# Stepwise mutation of a minibinder against an RNA helicase

The target is a superfamily II RNA helicase from Rubrobacteraceae, possibly a single domain of it.

Target sequence: MEERASRTPEISLEDTFLMAVAGLPEEDVRAAVVAEALGHLQRGFDAHYAGGGATDDDVLVGDNSYALAVETIARLDEPRFVAVASRMIRDGAGLIAAGGAVSLQTWIPHLAGLLDIISGEGEARSEARIEEAAEELRKRSG

Starting binder: MFFFFFVIFEKYSEDDPEKQLKFVKSGKFLKALKKAQEKVKKSSKSFSSVSEREDALLKLFEEEIKKNE

Backbone model:
Amino acid sequence: MEERASRTPEISLEDTFLMAVAGLPEEDVRAAVVAEALGHLQRGFDAHYAGGGATDDDVLVGDNSYALAVETIARLDEPRFVAVASRMIRDGAGLIAAGGAVSLQTWIPHLAGLLDIISGEGEARSEARIEEAAEELRKRSG
Amino acid sequence: MFFFFFVIFEKYSEDDPEKQLKFVKSGKFLKALKKAQEKVKKSSKSFSSVSEREDALLKLFEEEIKKNE
């Protein structure tokens, strides 16, 4: 059976995270760095797993993008950020290898983990903020 | 399957956030990756699969890391 085009909107991880952070009571300079790393990570997945199969150059771009994501977030000198970024790469690759597709739902728990490190509000509250940010971005695109 | 990144992190960081951070901040990870990629591109080898290319890249990466021990 022919695979149909995905109907899940492509939502920027970087923008979703920044929107969620904007809802916090205090500004945190770390947020821009985390968001930049998320942009690199999403670029890596787009290169490796876009439809039509990855070329040799796409594979190299993807590997470099993953490396840049963890290098970027490591500048914050907080091991938990590096651990989350690394797990996102592993979990996404594993999901696709199992025949799945990555989507915002794939990333929500991880984005919540990153937000929780900044906010300290707990993962459940942070997850709610990520979901609200994604919905708000969908409305603004509409 | 693109296993390169998480194979490397599991092998050299032992799933320990502090070790992961040190490995990345040292600059050794990105530097070794770039050198290994350059060597793969210059080798003029033809790879029969993405998996074969990734295995070659991993081997060269490990050689680069050992140079900096």
């Amino acid at each position: 059976m022919e695979e149909r085009a995905s109907r899940t909107p492509e939502i920027s991880l970087e923008d979703t995270f920044l929107m969620a952070v904007a809802g916090l009571p205090e500004e945190d300079v770390r947020a821009a760095v985390v968001a930049e790393a998320l942009g690199h990570l999403q670029r890596g997945f787009d290169a490796h797993y876009a439809g039509g199969g990855a070329t040799d150059d796409d594979v190299l771009v993807g590997d470099n993008s993953y490396a840049l994501a963890v290098e970027t977030i490591a500048r914050l000198d907080e091991p938990r950020f590096v651990a989350v970024a690394s797990r996102m790469i592993r979990d996404g690759a594993g999901l696709i290898a199992a025949g799945g597709a990555v989507s915002l739902q794939t990333w929500i728990p991880h984005l919540a983990g990153l937000l929780d490190i900044i906010s300290g509000e707990g993962e459940a509250r942070s997850e709610a903020r990520i979901e609200e940010a994604a919905e708000e971005l969908r409305k603004r695109s509409g | 399957m693109f296993f390169f990144f998480f194979v490397i992190f599991e092998k050299y960081s032992e799933d320990d956030p502090e070790k992961q951070l040190k490995f990345v901040k040292s600059g050794k990870f990105l530097k070794a990756l770039k050198k290994a990629q350059e060597k793969v591109k210059k080798s003029s080898k033809s790879f029969s699969s993405v998996s074969e290319r990734e295995d070659a890249l991993l081997k060269l990466f490990e050689e680069e890391i050992k140079k900096n021990e």

All structures and binding effects described here come from computation rather than measurement.

## Step 1: Phe6Asp

Our model suggests that Phe6Asp enhances recognition of the target. In binder helix 1, Phe6 rests against target Arg90. Aspartate keeps that contact and adds a salt bridge, so a small polar side chain appears to suit this charged neighbour better than an aromatic ring. This design becomes the parent, on which further mutations are made.

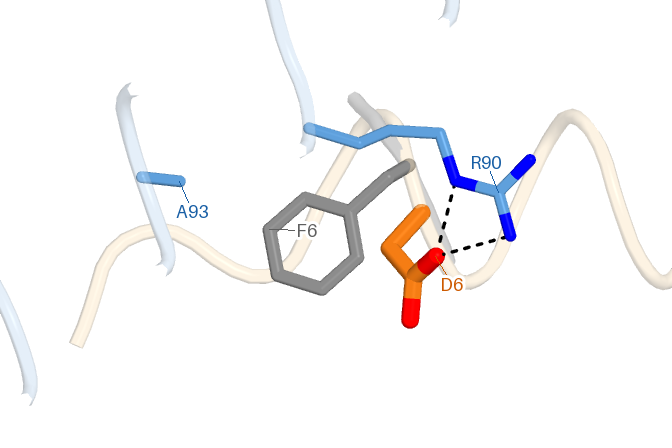
Phe6Asp beside target Arg90 and Ala93, with the old side chain gray, the new one orange and target residues blue. Dashes in these pictures mark polar contacts in a single prediction; the text counts only contacts that most of the models share.

## Step 2: Phe9Arg

Phe9Arg is likely, relative to the parent, highly detrimental to binding. Phe9, also in helix 1, lies against target Val70 and Ser86. With arginine there, the binder cannot be placed reliably, so its new contacts are unknown. A plausible cause is that a charge is poorly tolerated against the nonpolar valine. Phe9 stays.

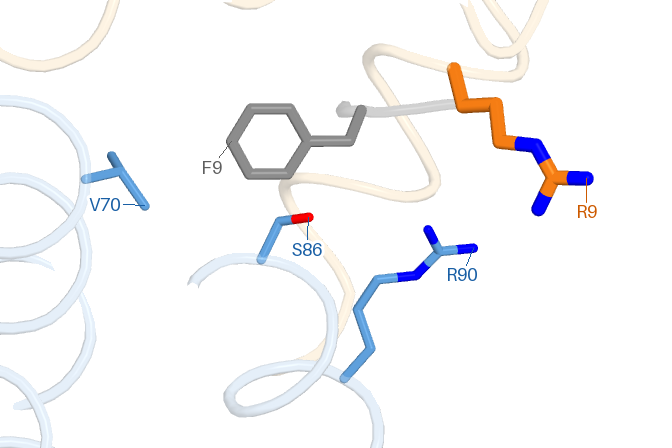
Phe9Arg overlaid on the parent's pose, with target Val70, Ser86 and Arg90.

## Step 3: Asp15Glu

If Asp15Glu is introduced, binding is predicted to weaken. Asp15, in a binder loop, forms a salt bridge with target Arg90. Glutamate has the same charge but finds no lasting partner, and binder Glu14 pairs with the arginine instead. Side-chain length seems to matter here, and Asp15 is retained.

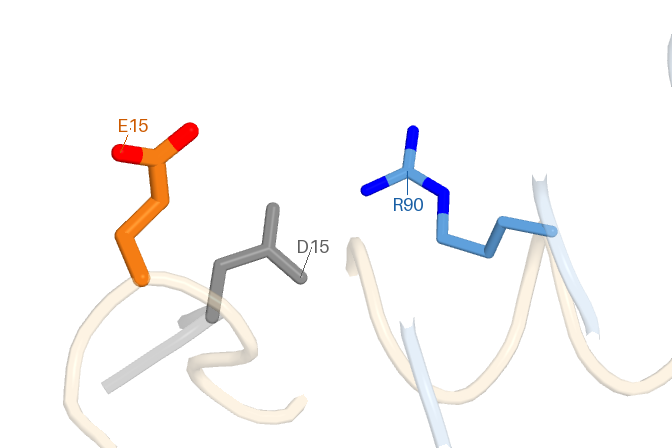
Asp15Glu near target Arg90.

## Step 4: Arg53Thr

Bottom line on Arg53Thr: improved predicted binding. Arg53, in binder helix 4, touches target Asp56, Val59 and Leu60, engaging the aspartate through both a salt bridge and a hydrogen bond to its backbone. Threonine gives up the salt bridge but still hydrogen-bonds to Asp56 and touches Val59.

The compact side chain may let its neighbours settle closer, since binder Phe4 now reaches target Asp63 and binder Val40 reaches target Leu60. Thr53 is carried forward.

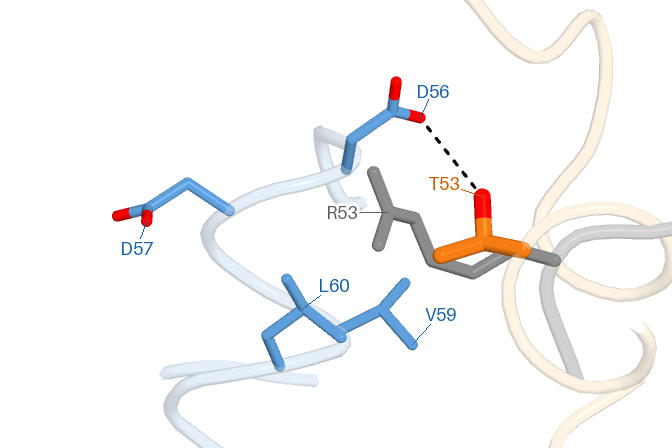
Arg53Thr with target Asp56, Asp57, Val59 and Leu60.

## Step 5: Glu54Ile

Our model suggests that Glu54Ile strongly hinders recognition of the target. Glu54, in helix 4, leans on target Val59 and sits near the like charge of target Asp63. Isoleucine removes that potential repulsion but only grazes Val59, and binder Thr53 loses its own contact with that valine. The lost packing may outweigh any electrostatic relief. The parent is unchanged.

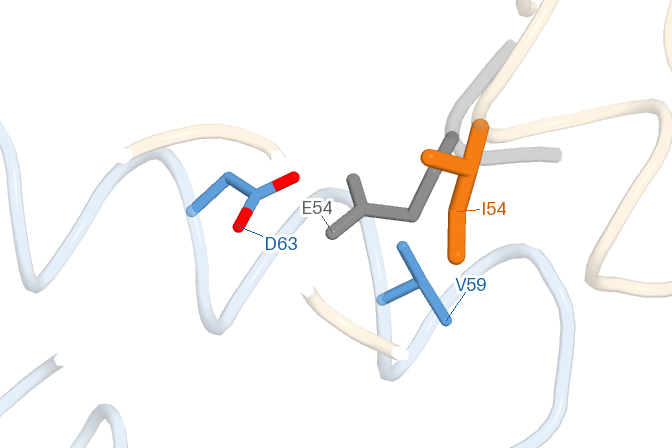
Glu54Ile beside target Val59 and Asp63.

## Step 6: Asp6Ser + Lys25Arg + Glu54Lys

Asp6Ser + Lys25Arg + Glu54Lys is likely to be very damaging to binding. Ser6 loses the salt bridge to target Arg90. In helix 2, Arg25 reproduces the lysine's contacts with target Ala74 and Asp77, while Lys54 gains a salt bridge to target Asp63.

Elsewhere, binder Phe2 comes away from target His48, Tyr49 and Ala54. The new charge pair apparently cannot offset the losses, although no single mutation can be blamed. All three are dropped.

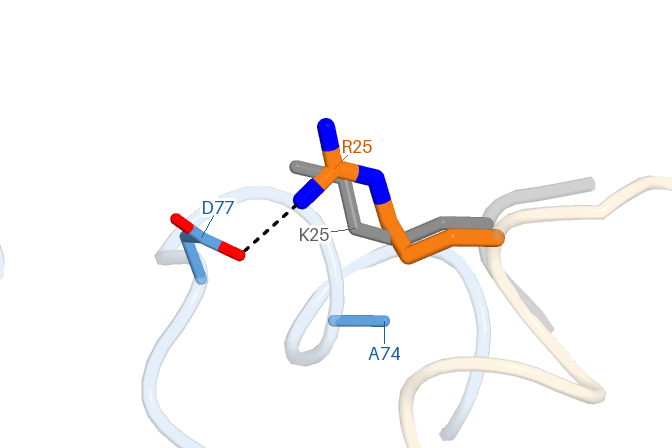
Lys25Arg with target Ala74 and Asp77.

## Step 7: Phe5Gly + Val24Trp + Leu30Arg

If Phe5Gly + Val24Trp + Leu30Arg is introduced, binding is expected to weaken sharply. Glycine removes a helix 1 ring that contacts target Asp63, Tyr66, Ala67 and Ile89, and it may also loosen the helix. In helix 2, Val24 meets target Val70, Glu71 and Ala74, whereas the bulkier tryptophan keeps only Val70.

In helix 3, Arg30 trades target Leu68 for Ala67 and forms a salt bridge with Glu71. Lost nonpolar packing plausibly dominates the combined effect, and the parent stands.

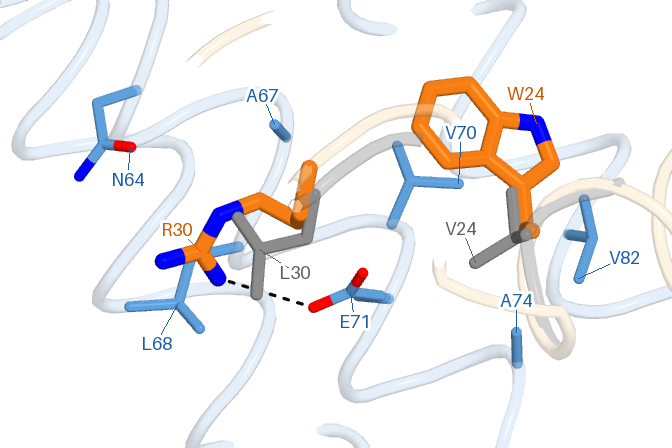
Val24Trp and Leu30Arg among target Ala67, Leu68, Val70, Glu71 and Ala74.

## Step 8: Gln20Ser + Ser46Thr + Glu54Pro

Bottom line on Gln20Ser + Ser46Thr + Glu54Pro: much poorer predicted binding. Binder Gln20, in helix 2, and Ser46, in a loop, only brush the target, and their replacements touch it even less. Pro54, like isoleucine earlier, nearly loses target Val59, and proline may also distort helix 4. These effects cannot be separated, and none of the mutations is kept.

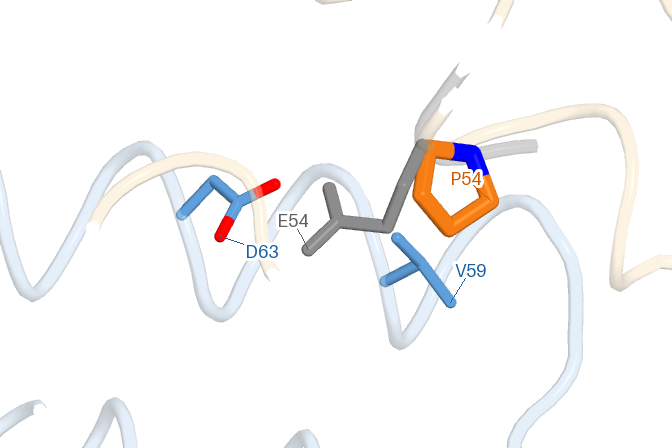
Glu54Pro next to target Val59 and Asp63.

## Step 9: Asp6Asn + Leu30Met + Ser51Asp

Our model suggests that Asp6Asn + Leu30Met + Ser51Asp enhances recognition of the target. Asn6 stays against target Arg90, though without the salt bridge. The flexible Met30 preserves leucine's contacts with target Leu68 and Glu71 and extends to Ala67. Position 51, in helix 4, has no stable target contact before or after.

Methionine's wider reach may help, but this step cannot assign the credit. All three mutations enter the parent.

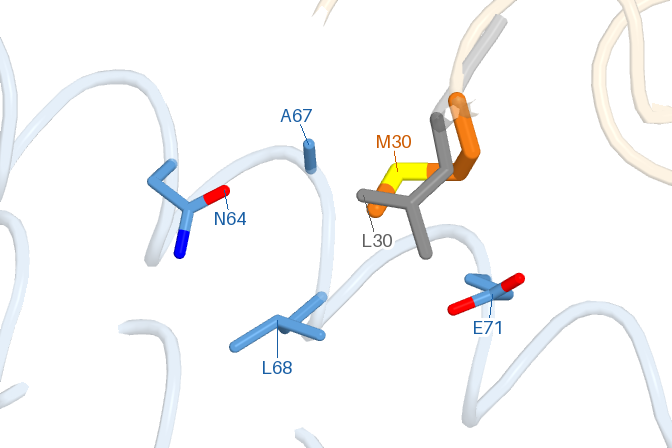
Leu30Met with target Asn64, Ala67, Leu68 and Glu71.

## Step 10: Glu18Ile + Lys25Leu + Lys45Ser

Glu18Ile + Lys25Leu + Lys45Ser is likely, relative to the parent, strongly detrimental to binding. In helix 2, Ile18 touches target Pro79 as glutamate does, but Leu25 exchanges the salt bridge to target Asp77 for contact with Ala74. In the binder loop, Ser45 loses a faint contact with target Asp56, and nearby Phe47 loses its backbone hydrogen bond to that residue. These polar losses may contribute, and the set is discarded.

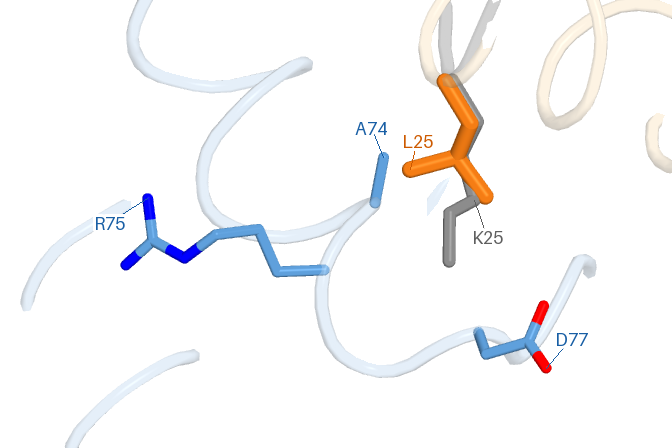
Lys25Leu near target Ala74, Arg75 and Asp77.

## Step 11: Phe5Ile

If Phe5Ile is introduced, modelled binding weakens greatly. In this parent, Phe5 spans target Tyr66, Val70, Ser86 and Ile89, while isoleucine reaches only Tyr66 and Ile89. The binder's N-terminus also rearranges, with Phe3 gaining contacts as Phe2 leaves target His48 and Ala54. Hydrophobicity alone seems unable to replace the broad, flat ring, so Phe5 remains.

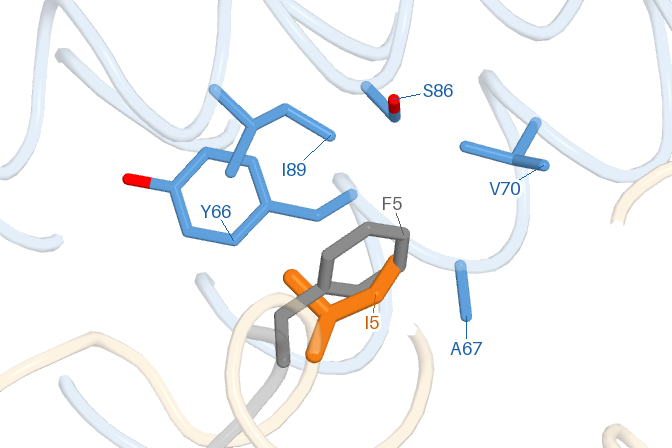
Phe5Ile among target Tyr66, Ala67, Val70, Ser86 and Ile89.

## Step 12: Ala32Gly + Val40Phe

Bottom line on Ala32Gly + Val40Phe: improved computed binding. Both positions lie in binder helix 3. Position 32 makes no persistent target contact in either form, whereas Phe40 keeps valine's contact with target Leu60 and also reaches Asp56.

Binder Phe47 lets go of that aspartate, while binder Phe9 and Phe29 pick up target Ser86 and Val70, respectively. The larger ring is a reasonable explanation, although it is not tested alone. Both mutations are carried forward.

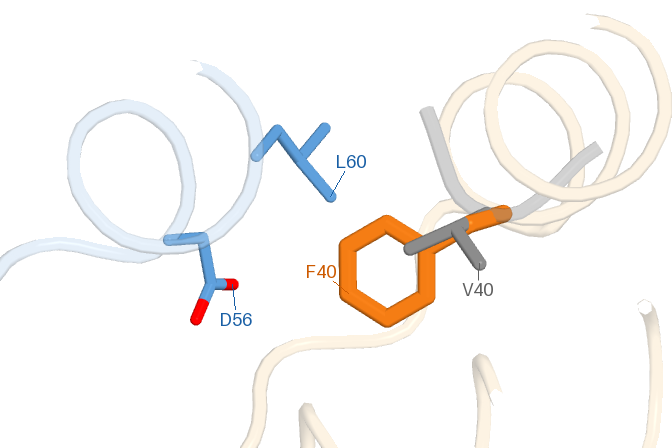
Val40Phe beside target Asp56 and Leu60.

## Step 13: Glu10Met + Met30Leu + Leu57Pro

Our model suggests that Glu10Met + Met30Leu + Leu57Pro severely hinders recognition of the target. Met10, in helix 1, makes fuller contact with target Arg90 than glutamate does. However, Leu30 loses target Ala67 and Leu68, and Pro57 loses target Leu60 while placing a helix breaker in helix 4. Binder Phe2 sheds contacts too. Any of these changes could contribute, and the parent is retained.

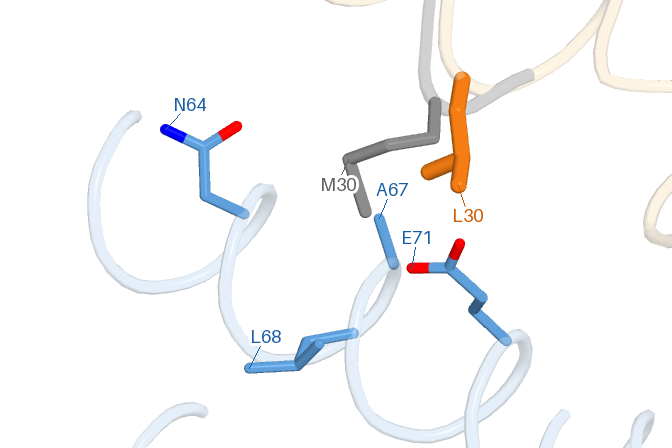
Met30Leu with target Asn64, Ala67, Leu68 and Glu71.

## Step 14: Phe5Ile

Phe5Ile, now made in the parent carrying Gly32 and Phe40, is again likely to be highly detrimental to binding. This time isoleucine holds target Val70 as well as Tyr66 and Ile89, but it still misses Ser86. Binder Phe2 loses target His48, Tyr49 and Ala54, which suggests that the ring at position 5 also helps to seat the N-terminus. The mutation is rejected.

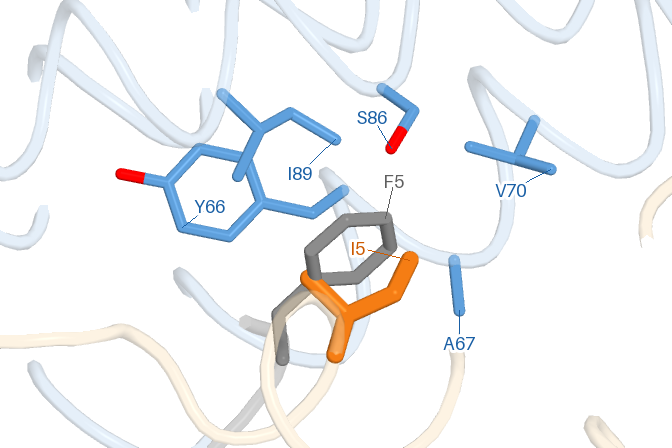
Phe5Ile facing target Tyr66, Ala67, Val70, Ser86 and Ile89.

## Step 15: Asn6Asp + Asp15Asn + Gln20Ile

If Asn6Asp + Asp15Asn + Gln20Ile is introduced, binding is predicted to weaken. Asp6 regains its salt bridge to target Arg90, and Ile20 settles against target Val82. Meanwhile, Asn15 replaces the loop's salt bridges to target Arg87 and Arg90 with a hydrogen bond to Arg90. The negative charge may be more useful at position 15, where it engages both arginines, but the combination leaves this uncertain. The parent stays.

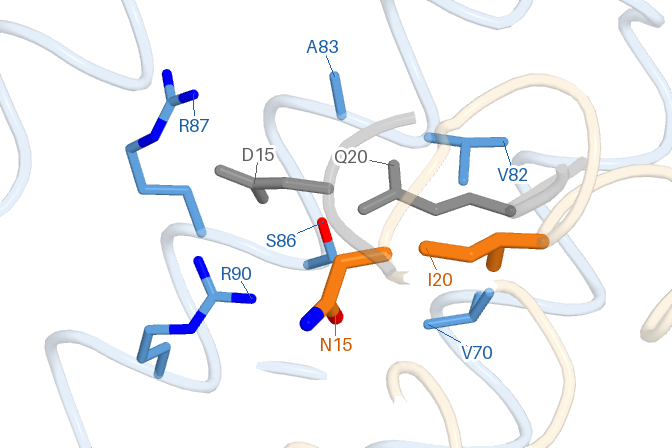
Gln20Ile and Asp15Asn with target Val82, Ala83, Ser86, Arg87 and Arg90.

## Step 16: Asn6Asp

Bottom line on Asn6Asp alone: poorer predicted binding. Both side chains lie against target Arg90, and aspartate adds a salt bridge, so the contacts do not explain the result. Aspartate outperforms phenylalanine in step 1, yet asparagine outperforms aspartate in this background. Asn6 is kept.

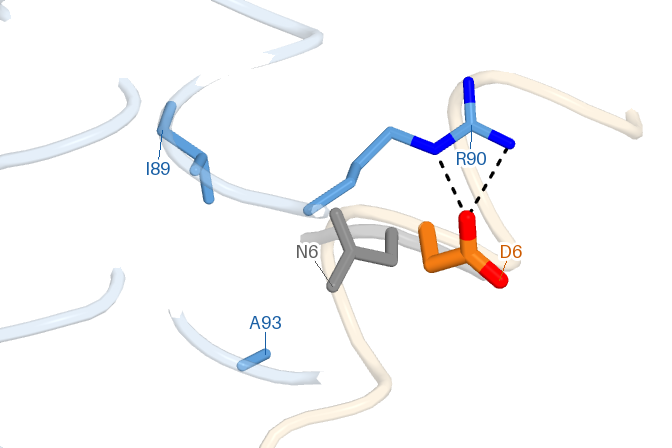
Asn6Asp near target Ile89, Arg90 and Ala93.

## The resulting binder

The best design is the one from step 12, which carries Phe6Asn + Leu30Met + Ala32Gly + Val40Phe + Ser51Asp + Arg53Thr. It is predicted to bind far better than the starting binder, and its interface is modelled with confidence.

Final binder: MFFFFNVIFEKYSEDDPEKQLKFVKSGKFMKGLKKAQEKFKKSSKSFSSVDETEDALLKLFEEEIKKNE

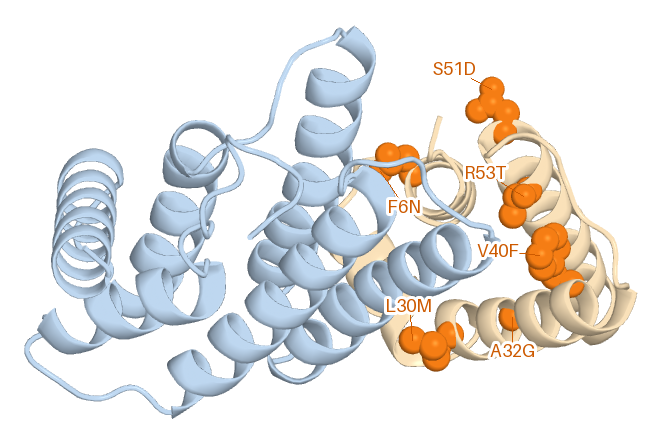
The final complex, with the target pale blue, the binder pale orange and side chains that differ from the start as orange spheres.

## What this target wants from a binder

The predictions favor aromatic rings at binder positions 5 and 9, which together cover target Tyr66, Val70, Ser86 and Ile89. Binder Leu21, Val24, Phe29 and Met30 extend this nonpolar face. Binder Phe2 sits against target His48, Tyr49, Ala54 and Val59, and many poorer variants disturb it.

Around target Asp56, Val59 and Leu60, the predictions favor a small hydrogen-bonding threonine at binder position 53, and glutamate at 54 despite the nearby like charge. Binder Phe40 and Leu57 add packing here, although their support, like that for Met30, comes only from combined mutations.

Charge appears useful only in particular places. The favored binder offers a short acidic Asp15 to target Arg87 and Arg90 and a basic Lys25 to target Asp77, but has a neutral, polar asparagine at position 6.

The predictions argue against shrinking binder Phe5, placing arginine at 9, lengthening Asp15 or placing isoleucine at 54, and more tentatively against proline in helix 4. They also warn against judging a mutation by a new salt bridge alone, since several variants gain one while their predicted binding falls.